# Substitutions in a nanobody against a bacterial HMA domain-containing protein

The target is a bacterial HMA domain-containing protein.

Target sequence: MKYKVNLSGLHCKGCRNLIKLSLEEADFANVQVNPEKKTAMFETDNKPEEIKKILDKVFKDLKGYGYSNIVNDE

Starting nanobody, numbered sequentially: QVQLVESGGGLVQPGGSLRLSCAASRSISDYYSMGWYRQAPGKERESVASHGFLGRTRYADSVKGRFTISRDNAKNTVYLQMNSLKPEDTAVYYCTTLDYVTLETSWGQGTQVTVSS

Co-folded model of the target and the binder:
Amino acid sequence: MKYKVNLSGLHCKGCRNLIKLSLEEADFANVQVNPEKKTAMFETDNKPEEIKKILDKVFKDLKGYGYSNIVNDE
Amino acid sequence: QVQLVESGGGLVQPGGSLRLSCAASRSISDYYSMGWYRQAPGKERESVASHGFLGRTRYADSVKGRFTISRDNAKNTVYLQMNSLKPEDTAVYYCTTLDYVTLETSWGQGTQVTVSS
């Protein structure tokens, strides 16, 4: 299942790498971060409620960054 | 650039244990992962263990259950505890870091581990 989220706090060019690699460490697949659109896309077999739990943990460790609006992007 | 210094290698008998240490020359930011690779003579370098900045550990199947990676950010040090060593574990072991922000990778010079009777 493909999902998309909005990102906040992207003030630097290296933010793409940090967010991408952090989501991959959390076992999301095919992660793509678009810093101009401030979005991340990824694939997972988890359901939306579990995706939220995972993202809350990841972004708690990514100080100054945030996410919102988890949507299925099929 | 982060400089990495491995220590703790040596000669050990099969079934023995060894702990490798890798010290970073300067403070590691919160966004580094650290890991261990190894290379036996005539073979390709292979990943052994990694410790991501979010705390996830990963291991090669050949060492799973026998090796444990741990990380002490206060000391800028990562450890590899190697138990139940086998002759197949004989290799030069390299400490590595990846900076998630820059994608810059740093490698140590390696420490020799020899498992032999």

All structures and binding outcomes here are computed predictions, not laboratory measurements.

## F53N and R56N

In the nanobody's CDR2, Phe53 lies against target Leu18, Ser22 and Leu62, while Arg56 forms a salt bridge with target Asp27. Both backbones hydrogen-bond to target Glu25. Changing both to asparagine is predicted to be deleterious. No reliable pose emerges, perhaps because hydrophobic surface and a complementary charge disappear together.

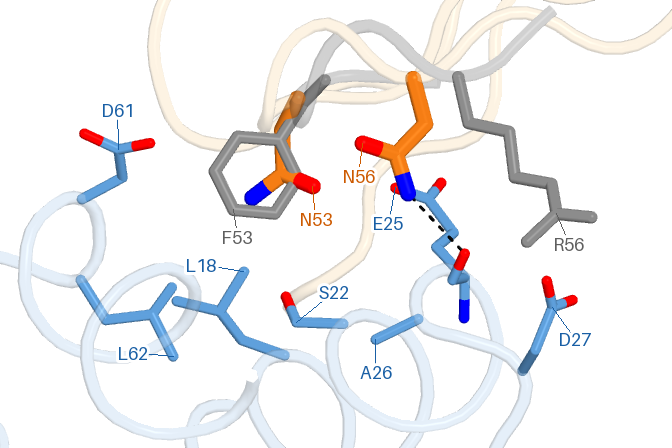
F53N and R56N near target Leu18, Glu25, Asp27 and Leu62, with old side chains gray, new ones orange and target residues blue. Each close-up shows one of several predicted models, with close polar atoms joined by dashes; the text counts only contacts that most of the models share.

## L54V and R58N

CDR2 Leu54 nestles among target Ser22, Glu25, Val58 and Asp61, and the binder's Arg58 pairs with target Asp27. With L54V and R58N, the model finds binding less likely. The pose is uncertain; valine may fall short, and asparagine cannot form a salt bridge.

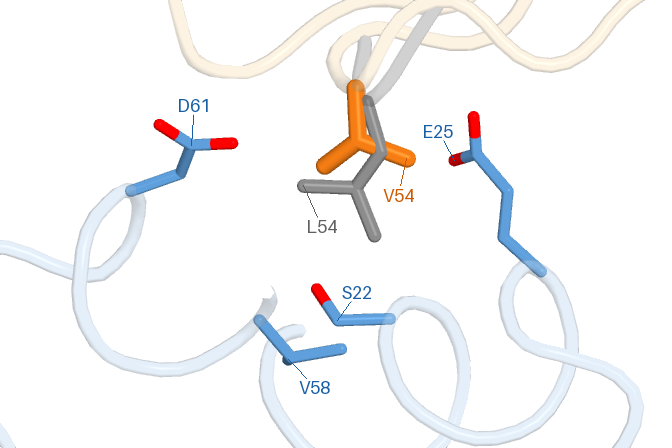
L54V laid onto the earlier pose, beside target Ser22, Glu25, Val58 and Asp61.

## Y31L and L98V

Tyr31 in CDR1 rests on target Leu18, and Leu98 in CDR3 grazes target Leu21. Shrinking both is predicted to be highly damaging. The variant cannot be placed confidently, and reduced cover over these target leucines is one possible cause.

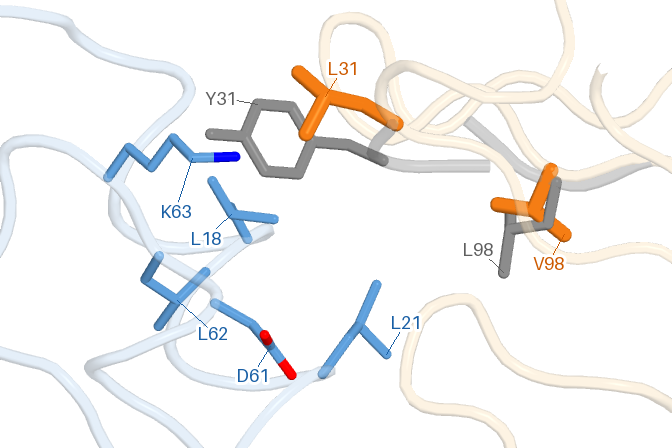
Y31L and L98V on the earlier pose, near target Leu18 and Leu21.

## Y31V and G55L

Valine replaces the Tyr31 ring that meets target Leu18, and leucine replaces CDR2 Gly55, whose backbone bonds to target Glu25. The pair is predicted to destabilize the complex. Without a dependable pose, the lost ring and the added bulk both remain suspects.

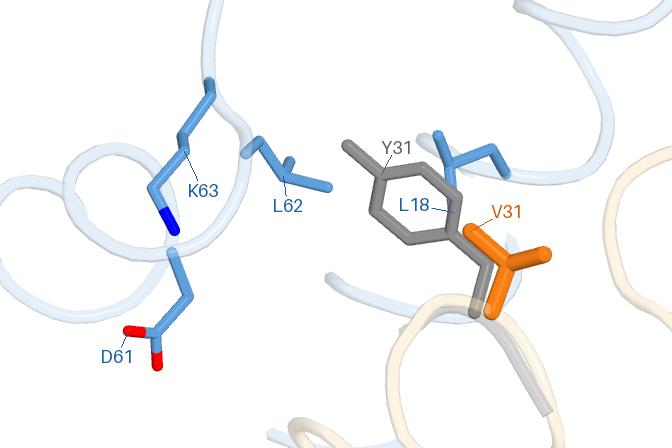
Y31V overlaid on the earlier pose, near target Leu18 and Leu62.

## Y31I and F53I

Binder Tyr31 and Phe53, which both touch target Leu18, become isoleucine. The predicted effect is harmful. No clear binding mode remains, possibly because two aromatic rings leave the same hydrophobic patch.

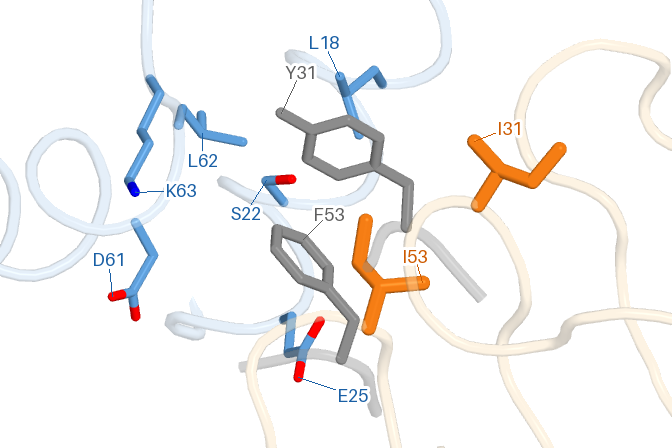
Y31I and F53I around target Leu18, Ser22 and Leu62.

## M34V and F53I

CDR1 Met34, which has no consistent target contact, becomes valine, while isoleucine replaces the Phe53 ring beside target Leu18, Ser22 and Leu62. This combination is predicted to be beneficial and becomes the best design so far.

Val34 makes no lasting contact either, and Ile53 keeps only the backbone bond to target Glu25, so the contacts do not explain the gain. The ring at 53 appears dispensable here, which casts suspicion on Y31I in the preceding variant.

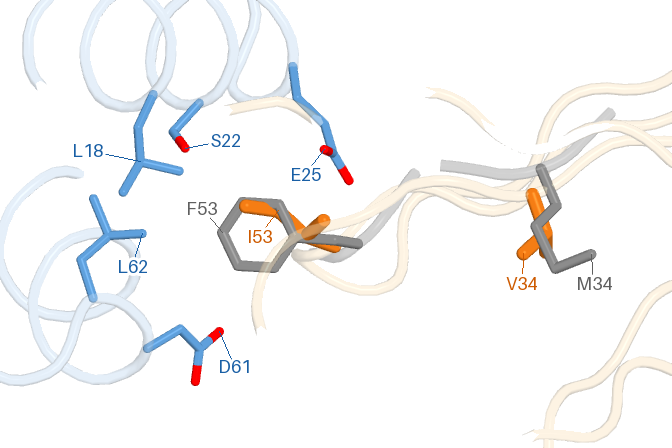
M34V and F53I, shown with target Leu18, Ser22, Glu25 and Leu62.

## Y100M and L103N

CDR3 Tyr100 covers target Leu18 and Leu21, hydrogen-bonds to Glu25 and makes a backbone-to-backbone bond with Leu18. Binder Leu103 leans on target Asn17. Y100M with L103N is predicted to destabilize the complex severely. The pose becomes unreliable, plausibly because methionine lacks tyrosine's ring and hydroxyl, while asparagine offers less nonpolar surface than leucine.

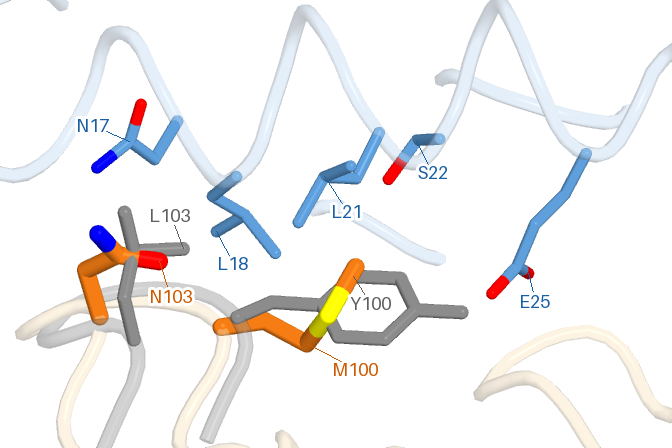
Y100M and L103N opposite target Asn17, Leu18, Leu21 and Glu25.

## D30G and T57L

Neither Asp30 in CDR1 nor Thr57 in CDR2 touches the target persistently. Substituting glycine and leucine, respectively, is predicted to be advantageous, and both join M34V and F53I in the best design so far. The new residues also lack stable contacts. The benefit may be indirect, through loop shape or removal of a negative charge.

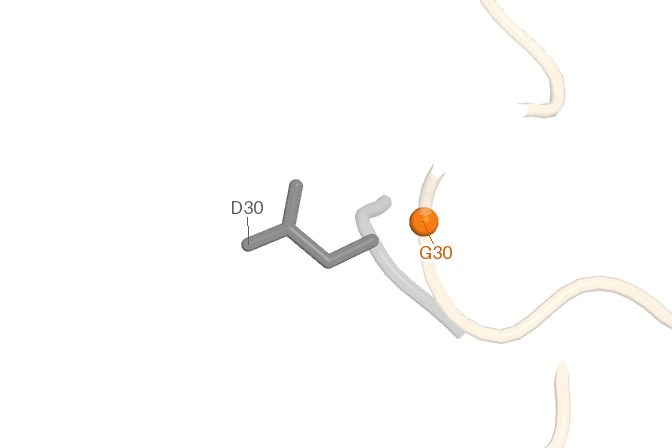
D30G, with no target residue close enough to be drawn.

## G52Y and R56D

CDR2 Gly52 only brushes target Glu25. Binder Arg56 pairs with target Asp27, lies against Glu25 and now also bonds to its backbone. With G52Y and R56D, binding is far less likely, by the model. No convincing pose is found. Aspartate would probably be repelled by the two acidic target residues, and tyrosine may crowd the loop.

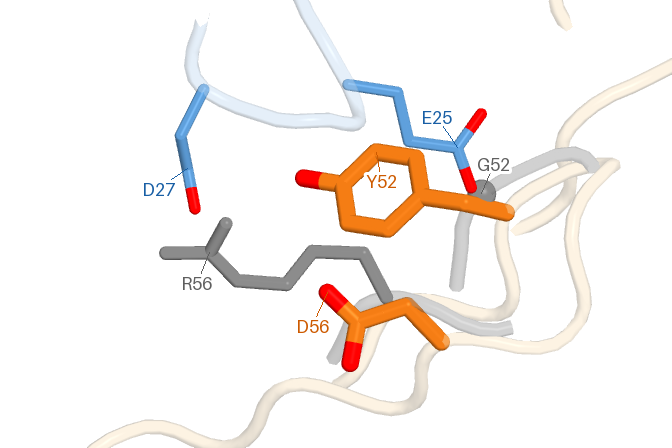
G52Y and R56D beside target Glu25 and Asp27.

## I53G and V101A

Binder Ile53 contributes a backbone bond to target Glu25. CDR3 Val101 sits against target Gly14 and Leu18, with its backbone bonded to Asn17. Trimming them to glycine and alanine is predicted to be strongly deleterious.

Both backbone bonds survive, and binder Tyr31 gains a hydrogen bond to the backbone of target Lys63, but Ala101 loses valine's packing. That loss is a likely cause, although glycine could also loosen CDR2.

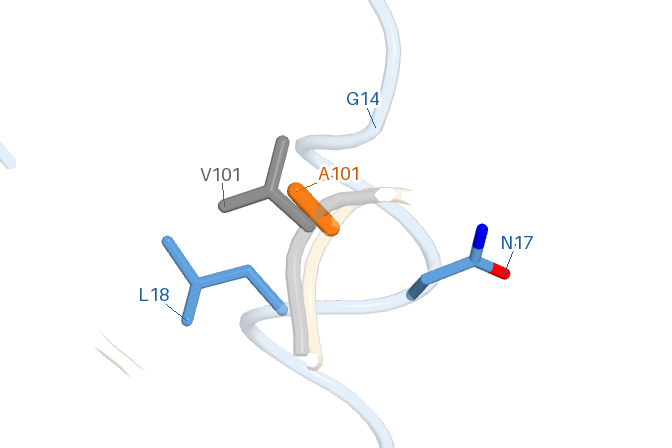
V101A facing target Gly14, Asn17 and Leu18.

## Y31M and G52H

In the best design so far, Tyr31 touches target Leu62 as well as Leu18. It becomes methionine, while binder Gly52, at the edge of target Glu25, becomes histidine. The prediction is very harmful, with no settled pose. Methionine may replace the ring poorly, or position 52 may lack room.

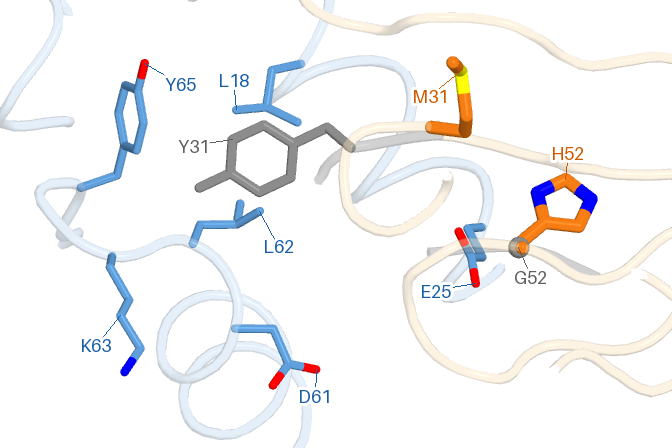
Y31M and G52H laid onto the earlier pose, near target Leu18, Glu25 and Leu62.

## Y31Q and L103F

Glutamine replaces binder Tyr31 against target Leu18 and Leu62, and phenylalanine replaces Leu103 against target Asn17. Heavy damage is predicted. The model cannot position this variant reliably; a polar amide may suit the leucines poorly, and the larger ring may not fit.

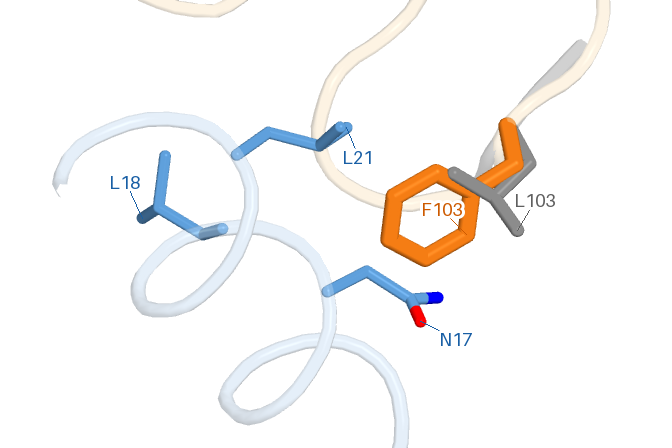
L103F on the earlier pose, near target Asn17, Leu18 and Leu21.

## Y31F and Y100D

Y31F removes the hydroxyl from the ring touching target Leu18 and Leu62. Y100D replaces the ring that spans target Leu18 and Leu21 and bonds to Glu25. Together they are predicted to be markedly destabilizing, leaving the pose unresolved. Aspartate is the likelier cause, since it would put negative charge beside leucines and a glutamate, but Y31F cannot be cleared.

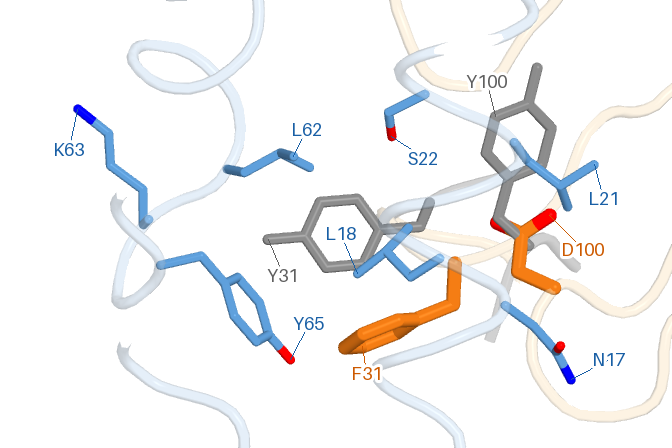
Y31F and Y100D around target Leu18, Leu21 and Leu62.

## L54I and Y100K

Binder Leu54, set among target Ser22, Glu25, Val58 and Asp61, becomes isoleucine. Binder Tyr100, on target Leu18, Leu21 and Glu25, becomes lysine. The model rates this variant much less likely to bind and gives no trustworthy pose. Lysine's charge could complement Glu25 but may not compensate for the ring, and isoleucine's branching may fit poorly.

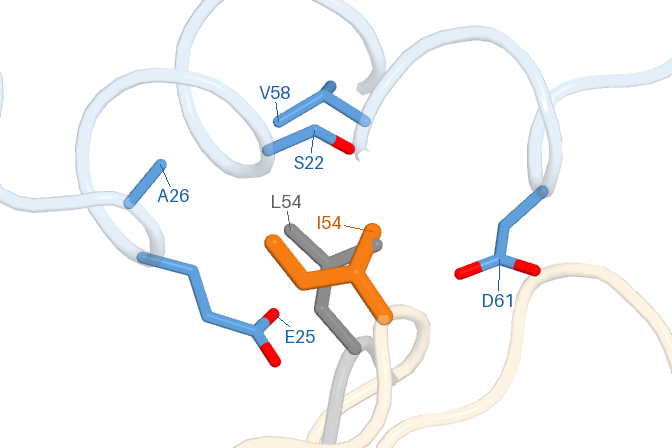
L54I beside target Ser22, Glu25, Val58 and Asp61.

## G55Q and R56G

Binder Gly55 and Arg56 both make backbone bonds to target Glu25, and Arg56 also reaches target Asp27. Changing them to glutamine and glycine is predicted to be severely harmful. The pose is indeterminate. As with asparagine and aspartate at 56, the missing positive side chain is a plausible reason.

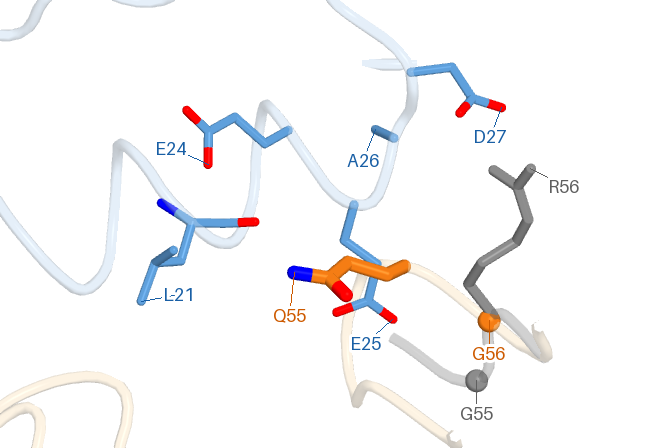
G55Q and R56G overlaid on the earlier pose, near target Glu25 and Asp27.

## I53F and G55Q

Ile53 reverts to phenylalanine and Gly55 becomes glutamine, at two binder positions whose backbones engage target Glu25. The predicted effect is neutral, and neither substitution is carried forward.

Both backbone bonds persist. Phe53 settles against target Asp61 and Leu62, while binder Arg56 loses its bond to the backbone of Glu25. Glutamine is thus tolerated at 55, at least alongside Phe53, which points toward R56G as the preceding variant's main problem.

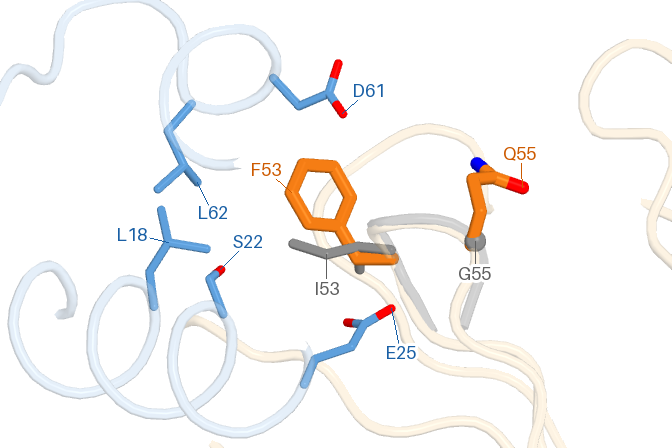
I53F and G55Q near target Glu25, Asp61 and Leu62.

## The resulting design

The best design overall carries D30G, M34V, F53I and T57L. It is predicted to be far more likely to bind than the starting nanobody, with moderate confidence in the modelled interface.

Final sequence: QVQLVESGGGLVQPGGSLRLSCAASRSISGYYSVGWYRQAPGKERESVASHGILGRLRYADSVKGRFTISRDNAKNTVYLQMNSLKPEDTAVYYCTTLDYVTLETSWGQGTQVTVSS

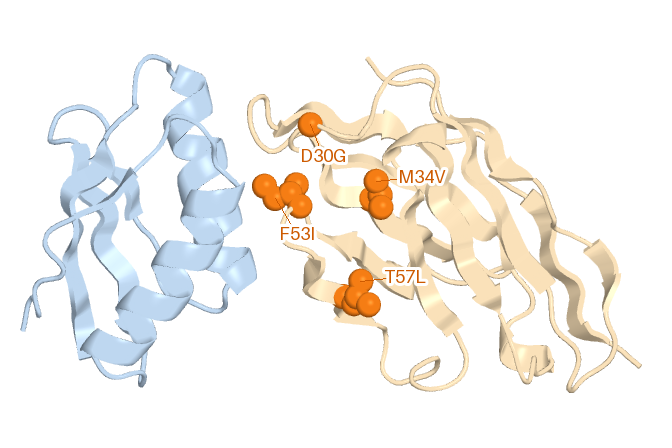
The whole complex, with the target pale blue, the binder pale orange and side chains differing from the start as orange spheres.

## What the target asks of a binder

The predictions favor hydrophobic cover for the target's helical surface and hydrogen-bond donors and positive charge for its acidic patch. Because substitutions come in pairs, preferences at individual positions are inferences.

On the hydrophobic side, they favor binder Tyr31 against target Leu18 and Leu62, and Tyr100 across Leu18 and Leu21, where it also bonds to Glu25. Aliphatic side chains complete the fit: Leu54 near target Ser22 and Val58, Val101 over Gly14 and Leu18, and Leu103 against Asn17.

On the acidic side, the binder's backbone from 53 to 56 holds target Glu25, while Arg56 and Arg58 pair with target Asp27. Position 53 accepts isoleucine or phenylalanine, and 55 can accept glutamine alongside Phe53.

The predictions discourage replacing either tyrosine, removing the arginines, altering the aliphatic contacts, putting a ring at 52 or introducing acidic residues near target Glu25 and Asp27. They favor preserving this core and exploring its margins, since both predicted gains involve positions without steady target contact.